The target is a bacterial N-acetyltransferase domain-containing protein.

Target sequence: MNDPGNWRVLAYRPADRAAVRWICAETGFLGEPQEKVVLDREVFADMWSAYWTDREPESGFVAECEGRVVGYLLGCVDTDRYERVFNQEMARPLLWKALRRGFFLRGKNPGYIYRMVRSLRRGEFKAPMRAIKHEYPAHLHMNIAPPEFRGRGLGQALLRAYLDYLRARGVKGLHLGTTSHNQQAVPFYLAAGFQEIFRSRITCYDHAVPDPPVYLLYFGMKL

Starting minibinder sequence: LKVDFKGMPGFTEEEKKEIEEIIAEVYLALIDFIEASLMDDEGMSEEEKAKETRELKIAKFGPEV

Structure prediction before any mutation:
């Protein structure tokens, strides 16, 4: 049995792409496998990992234990650039892939889409993103799987590597999004020097997490 | 578009109608987005645009006879 405490942090490598996509899907529902609420790992991983692994790999880091990638931090130094590249170059191919794979009719996905649209129409995702990006232009996504590697310093080490990377480039701030369901995230990011900069009640997961209520949270740190 | 509700318990009949309406709206909106994006893509050859236009017509209207 491998020792979960025997790990290291590395810069992301193209060979890590499949492992990052797998972890993304395995943690895609509030730290649990995405299949609890939505199907199709390829579509999910394209949405939540492909920009970072394919268009900004230099800003990414992985945690590795004995040759196995067990966690990642996908960074982005300029959120405006992410939005331009995604919207102009990646959104159309992704939407075509989703259409061709029957994503909108596959299994539980119509219910997932309905709940997301309902949350959107209720205004639950209206973070002040222009102001956030102005003050905190970079961002990150961080996930660790399997569960036995969580709480062992991997997140701190991944974050340290990324913050050093950002400071070396003169980046003035970064933000991240998480949910209140991830009860370890708030104390972790506060201890690391982040502050909560936005919160919103989101109802799209109430069927899967009826109690306590789920909030979307943004955290920011000036560098 | 027909949604299969066998794997999705807990929706009222009213909600099921709303789901079918929303899925149809999303599907057509995404097709319209792809069409608009294709028209603006200066990096594609005319042959590539023609191929994608045919595929999009099939997605929207079904195969040509």
């Amino acid at each position: 049995m491998n020792d979960p405490g025997n790990w290291r942090v590395l810069a992301y490598r193209p060979a890590d792409r499949a492992a990052v996509r797998w972890i993304c899907a395995e943690t895609g529902f509030l730290g649990e496998p995405q299949e609890k609420v939505v199907l199709d790992r390829e579509v999910f991983a394209d949405m939540w990992s492909a920009y970072w692994t394919d268009r900004e790999p230099e800003s990414g880091f992985v945690a590795e234990c004995e040759g196995r990638v067990v966690g990642y931090l996908l960074g982005c130094v300029d959120t405006d650039r992410y939005e331009r590249v995604f919207n102009q170059e990646m959104a159309r191919p992704l939407l075509w892939k989703a259409l061709r794979r029957g994503f909108f009719l596959r299994g539980k996905n119509p219910g997932y889409i309905y709940r997301m649209v309902r949350s959107l129409r209720r205004g639950e995702f209206k973070a002040p993103m222009r102001a956030i990006k102005h003050e905190y232009p970079a961002h990150l996504h961080m996930n660790i799987a399997p569960p036995e590697f969580r709480g062992r310093g991997l997140g701190q080490a991944l974050l340290r590597a990324y913050l050093d990377y950002l400071r070396a480039r003169g980046v003035k701030g970064l933000h991240l999004g998480t949910t209140s369901h991830n009860q370890q995230a708030v104390p972790f990011y506060l201890a690391a020097g982040f502050q909560e900069i936005f919160r919103s009640r989101i109802t799209c997961y109430d069927h899967a997490v009826p109690d306590p209520p789920v909030y979307l949270l943004y955290f920011g740190m000036k560098l | 578009l027909k949604v299969d509700f066998k794997g999705m318990p807990g929706f009222t009949e009213e909600e099921k109608k709303e789901i079918e309406e929303i899925i149809a709206e999303v599907y057509l909106a995404l097709i319209d987005f792809i069409e608009a994006s294709l028209m603006d893509d200066e990096g594609m050859s005319e042959e590539e645009k023609a191929k994608e236009t045919r595929e999009l017509k099939i997605a929207k209207f079904g195969p040509e006879v």

All structures and changes in binding described here are computed predictions, and none has been checked by experiment.

What p.Ile22Tyr and p.Glu55Gln together produce in the starting binder is weaker predicted binding. Ile22 packs against target Tyr114 and Val117, while Glu55 rests on target Trp96 and forms a salt bridge with Arg100. The mutant cannot be placed reliably, so crowding and loss of charge both remain possible causes. The starting design remains the current lead.

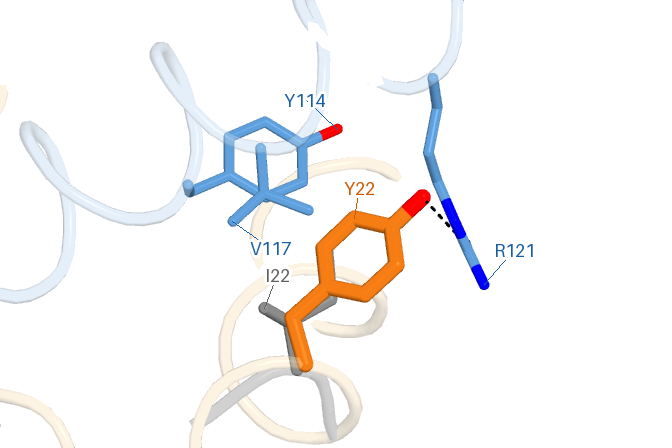
The p.Ile22Tyr site with target Tyr114, Val117 and Arg121, showing the old side chain in gray, the new in orange and target residues in blue. Each close-up shows one of several predicted models, with close polar atoms joined by dashes; the text goes by what most predictions agree on, which may be fewer bonds.

The model output for p.Ile34His is impaired binding. Ile34 lies against target Arg92, Leu95 and Trp96, whereas the histidine mutant has no dependable bound structure. A polar ring probably suits this largely hydrophobic surface less well.

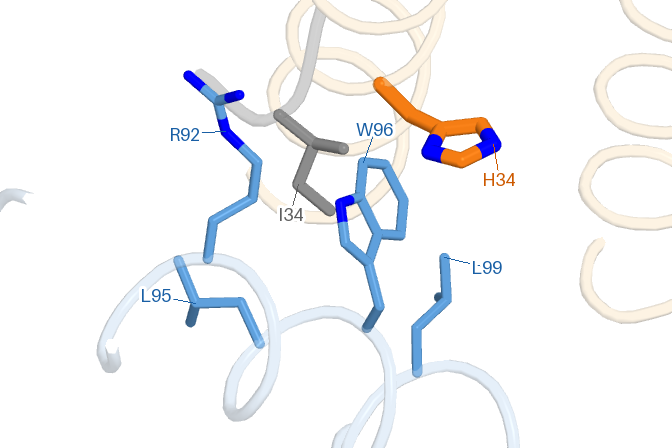
The p.Ile34His site with target Arg92, Leu95, Trp96 and Leu99.

The p.Gly7Glu mutant shows better predicted binding and becomes the current lead. Gly7, in a binder loop, makes no persistent contact, but glutamate reaches target Gly107, and binder Leu1 gains packing against target Leu105. Replacing a flexible glycine may help settle this loop against the target.

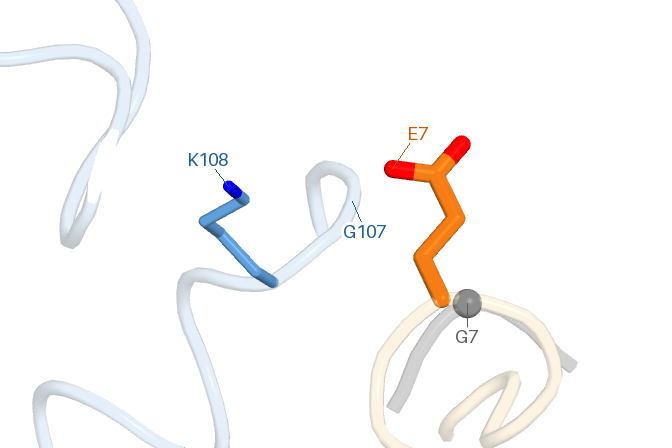
The p.Gly7Glu site with target Gly107 and Lys108.

Under p.Glu18Leu, predicted affinity goes down. Glu18, in the binder's first helix, hydrogen-bonds to target Tyr114. A leucine side chain cannot make that bond, which plausibly explains the decline, although the mutant's placement is uncertain.

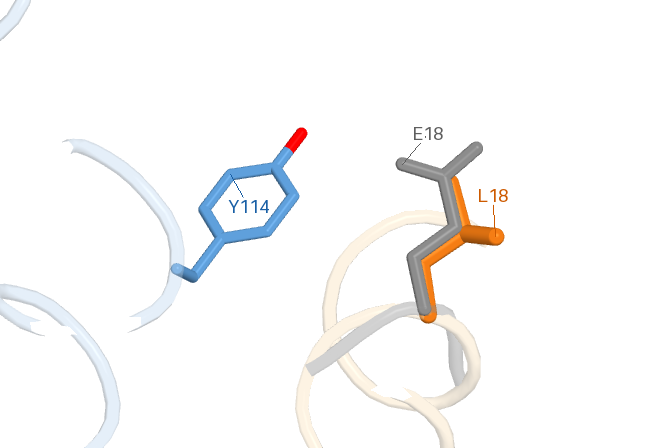
The p.Glu18Leu site beside target Tyr114.

Following p.Leu38Ile and p.Asp41Thr, the modelled complex shows impaired binding. Leu38 only grazes target Arg92, while Asp41 forms a salt bridge with it. No reliable structure emerges for the mutant. Loss of the negative charge is a reasonable suspect, but neither mutation is tested alone.

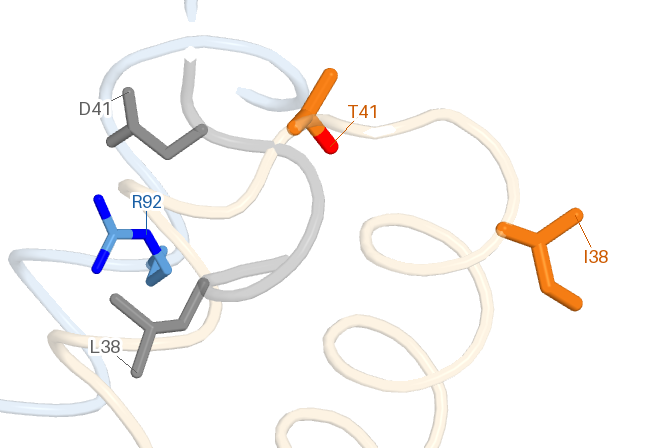
The p.Asp41Thr and p.Leu38Ile mutations, superimposed on the earlier pose near target Arg92.

What p.Glu15Ser produces is much weaker predicted binding. Glu15, in the first helix, has only marginal contact with target Tyr114, and the serine mutant's position is unresolved. The contacts do not explain so large a loss.

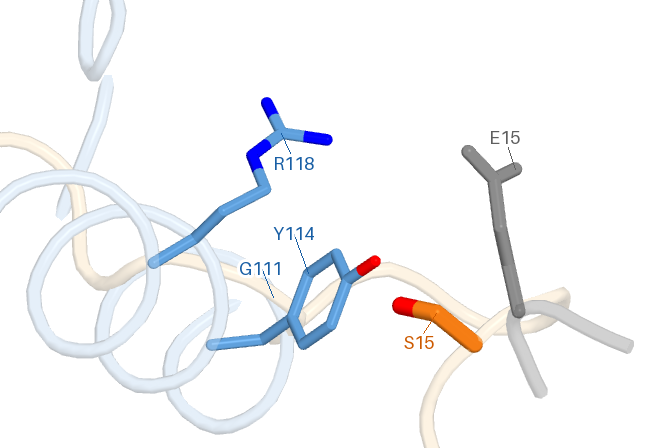
The p.Glu15Ser mutation, superimposed on the earlier pose near target Gly111, Tyr114 and Arg118.

For p.Phe11Asp, the model returns severely impaired binding. The loop residue Phe11 covers target Gly111, Tyr114 and Arg115, while the mutant finds no convincing fit. A short, charged side chain presumably cannot replace the broad packing surface of the ring.

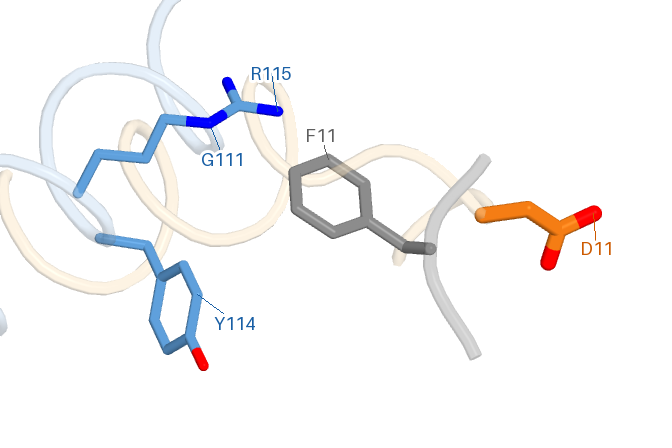
The p.Phe11Asp mutation, superimposed on the earlier pose near target Gly111, Tyr114 and Arg115.

The mutant carrying p.Ile19Val and p.Phe33Trp shows better predicted binding and becomes the current lead. Val19 keeps isoleucine's contacts with target Pro110 and Tyr114. Where Phe33 meets only target Leu95 in the preceding lead, Trp33 also reaches Ala91 and Arg92. Elsewhere, binder Glu18 and Tyr27 gain packing against target Tyr114 and Phe104, respectively. The larger ring may account for the gain, but the two mutations are not separated.

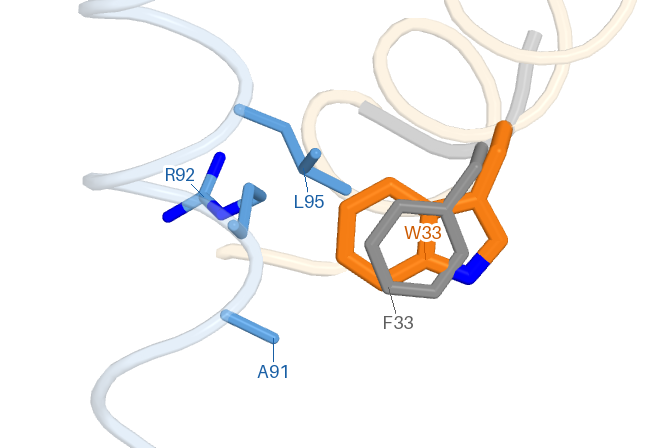
The p.Phe33Trp site with target Ala91, Arg92 and Leu95.

Under p.Leu30Phe and p.Leu38Phe, computed affinity goes down. Phe30 retains leucine's contacts with target Leu95 and Phe104, while position 38 loses its faint contact with target Arg92. The binder shifts, and Glu52 and Glu55 in its second helix disengage from target Trp96. The added bulk may prevent both helices from seating together.

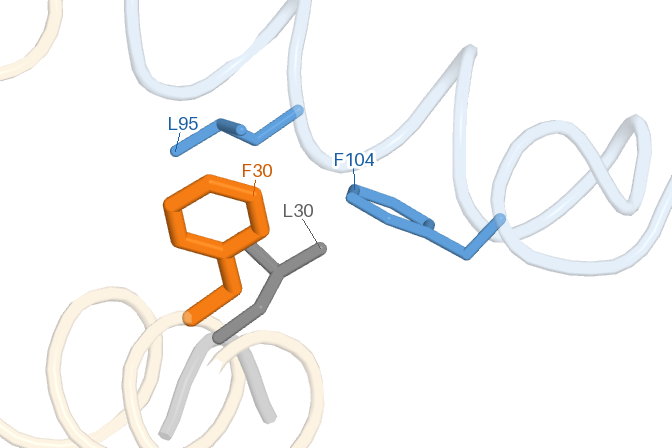
The p.Leu30Phe site with target Leu95 and Phe104.

Following p.Glu25Arg, the complex shows impaired binding in the prediction. Glu25 forms a salt bridge with target Arg121, and the mutation puts a positive charge beside that same arginine. Attraction most likely gives way to repulsion.

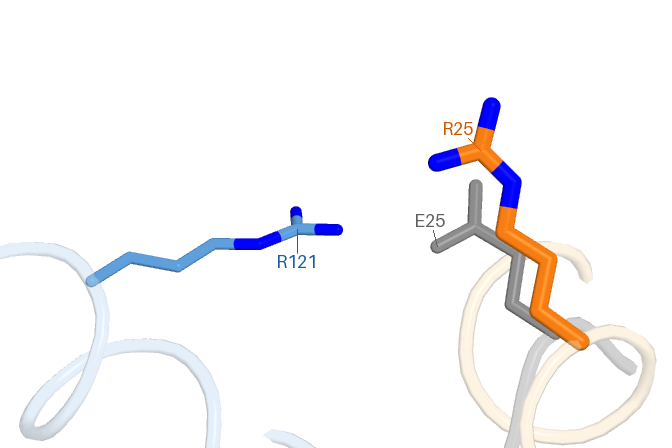
The p.Glu25Arg site beside target Arg121.

What p.Glu7Ala and p.Glu52Asp produce is weaker modelled binding. Glu7 by now only brushes target Gly107 and Lys108, and Ala7 packs against Gly107. Glu52 packs and hydrogen-bonds with target Trp96 and pairs with Arg100, whereas Asp52 holds no stable contact. The binder moves: Tyr27 gains target Leu105, but Asp41 and Glu55 lose their salt bridges, and Glu55 leaves Trp96. Aspartate may be too short here, though its effect is not isolated.

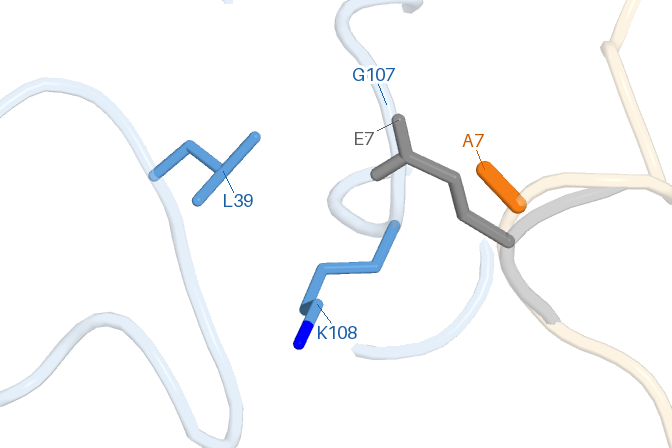
The p.Glu7Ala site with target Leu39, Gly107 and Lys108.

The model output for p.Leu30Glu with p.Ile34Val is greatly impaired binding. Leu30 sits against target Leu95 and Phe104, and Ile34 against Leu95 and Trp96. The mutant yields no trustworthy arrangement. Burying a charge in this hydrophobic patch is probably costly, and the smaller valine may also sacrifice packing.

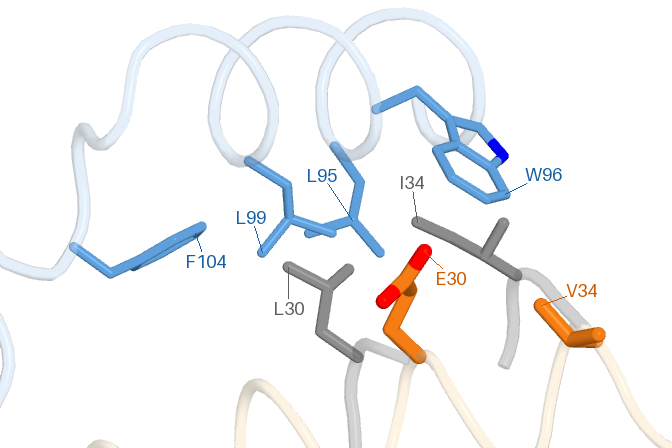
The p.Leu30Glu and p.Ile34Val sites with target Leu95, Trp96, Leu99 and Phe104.

The mutant carrying p.Leu30Ile and p.Leu56Trp shows poorer predicted binding. Position 30 keeps target Phe104 but trades Leu95 for Leu99. Position 56 leaves target Trp96 for Met47, Tyr82 and Phe86, hydrogen-bonding to Tyr82. In the displaced binder, Tyr27 gains target Leu105, but Asp41 loses its bridge to target Arg92 and Glu52 releases Trp96. The new contacts apparently do not repay those lost.

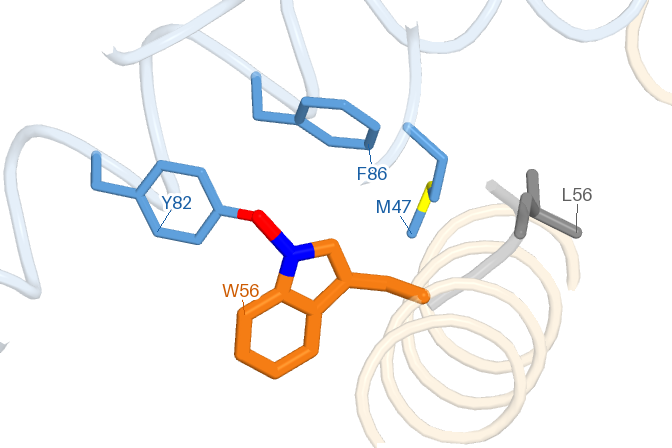
The p.Leu56Trp site with target Met47, Tyr82 and Phe86, with the old binder superimposed on the new pose.

Under p.Leu30Thr, predicted affinity goes up, and this mutant becomes the current lead. Thr30 preserves the contacts with target Leu95 and Phe104 and adds Leu99, while binder Val26 gains target Ile113. A compact, uncharged residue may let the helix sit closer. This fits the results with the larger phenylalanine, glutamate and isoleucine, although each comes with a second mutation.

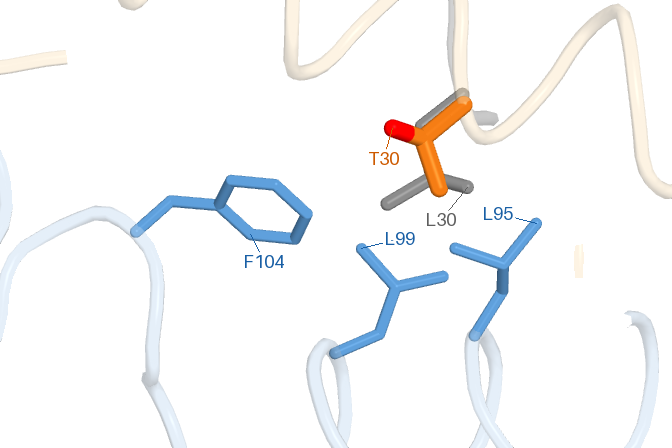
The p.Leu30Thr site with target Leu95, Leu99 and Phe104.

Following p.Ile34Phe and p.Asp41Gln, the computed complex shows impaired binding. Ile34 contacts target Arg92, Leu95, Trp96 and Leu99, but Phe34 misses both leucines. Gln41 scarcely reaches Arg92, giving up aspartate's packing and salt bridge. Binder Glu52 also loses its hydrogen bond to Trp96, and Glu55 its bridge to target Arg100. Both altered shape and lost charge could contribute.

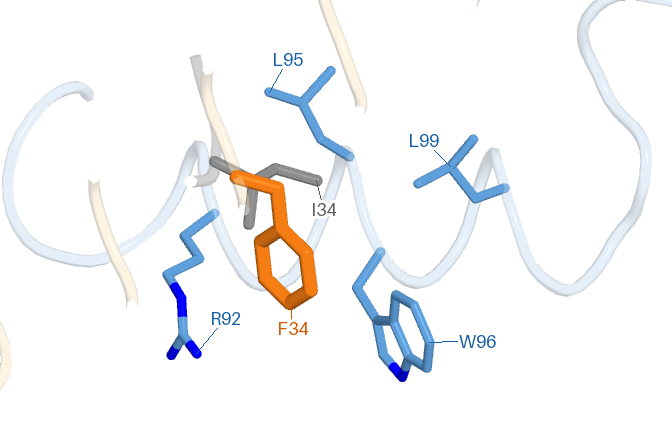
The p.Ile34Phe site with target Arg92, Leu95, Trp96 and Leu99.

What p.Leu38Ile and p.Glu52Gln produce is tighter predicted binding, and both enter the current lead. Ile38 packs against target Arg92, which leucine only skims. Gln52 gives up glutamate's salt bridge, at this stage with Arg92, but keeps the packing and hydrogen bond with target Trp96. Binder Thr30 loses target Leu99. Reach may matter more than charge at position 52, though neither mutation can be credited alone.

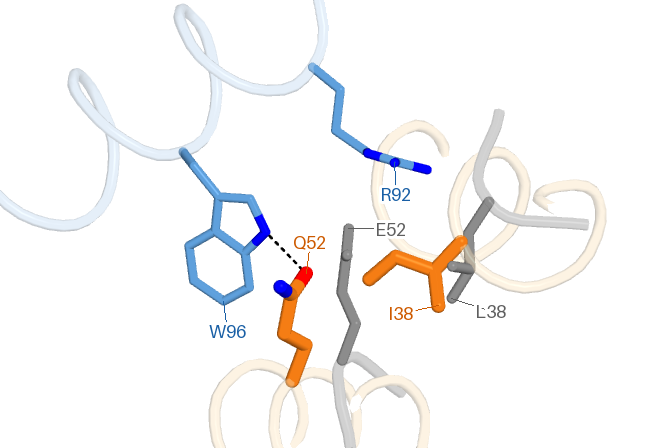
The p.Glu52Gln and p.Leu38Ile sites with target Arg92 and Trp96.

The mutant carrying p.Lys2Glu and p.Leu56Lys shows far poorer predicted binding. Position 2 remains in glancing contact with target Leu105, while position 56 moves from target Trp96 to Tyr82. The binder repositions, and its Val26, Tyr27 and Ile34 lose target Ile113, Phe104 and Arg92, respectively. Replacing a hydrophobic partner of Trp96 with a charged one is a plausible cause, but the charge reversal at position 2 cannot be excluded.

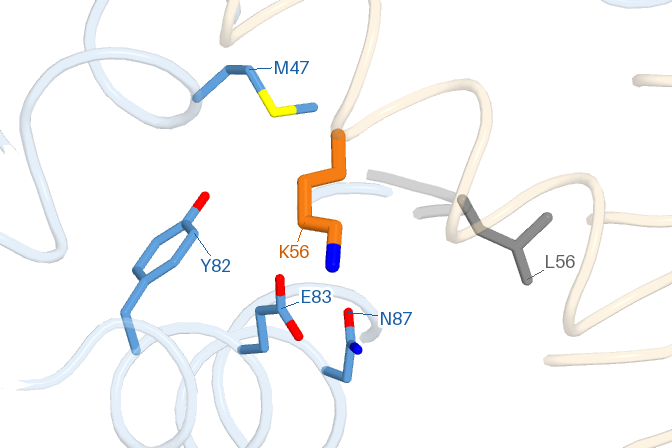
The p.Leu56Lys site with target Met47, Tyr82, Glu83 and Asn87, with the old binder superimposed on the new pose.

The best design overall carries p.Gly7Glu, p.Ile19Val, p.Leu30Thr, p.Phe33Trp, p.Leu38Ile and p.Glu52Gln. Its interface is modelled with confidence, and it is predicted to bind far better than the starting design.

Final sequence: LKVDFKEMPGFTEEEKKEVEEIIAEVYLATIDWIEASIMDDEGMSEEEKAKQTRELKIAKFGPEV

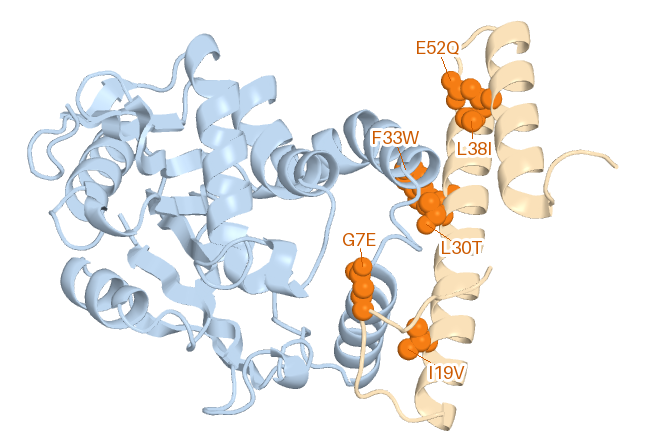
The whole final complex, with the target in pale blue, the binder in pale orange and side chains that differ from the start as orange spheres.

The predictions favor a binder that covers two largely hydrophobic target patches and offers acidic partners to the neighboring arginines. Around target Pro110 and Tyr114, this means an aromatic ring at binder position 11, aliphatic residues at 19, 22 and 23, and a hydrogen-bonding glutamate at 18. Glutamate is also preferred at 7 and, for unclear reasons, at 15. Around target Leu95, Trp96 and Phe104, the favored binder has a compact threonine at 30, a broad aromatic at 33, isoleucine at 34 and 38, leucine at 56, and a side chain at 52 long enough to hydrogen-bond to Trp96. Binder Glu25, Asp41 and Glu55 pair with target Arg121, Arg92 and Arg100, respectively.

The predictions disfavor removing or reversing those charges, placing charge at packing positions 11, 30 or 56, and adding bulk that accompanies a loss of contact between the second helix and Trp96. Several of these preferences rest on paired mutations and are correspondingly less certain.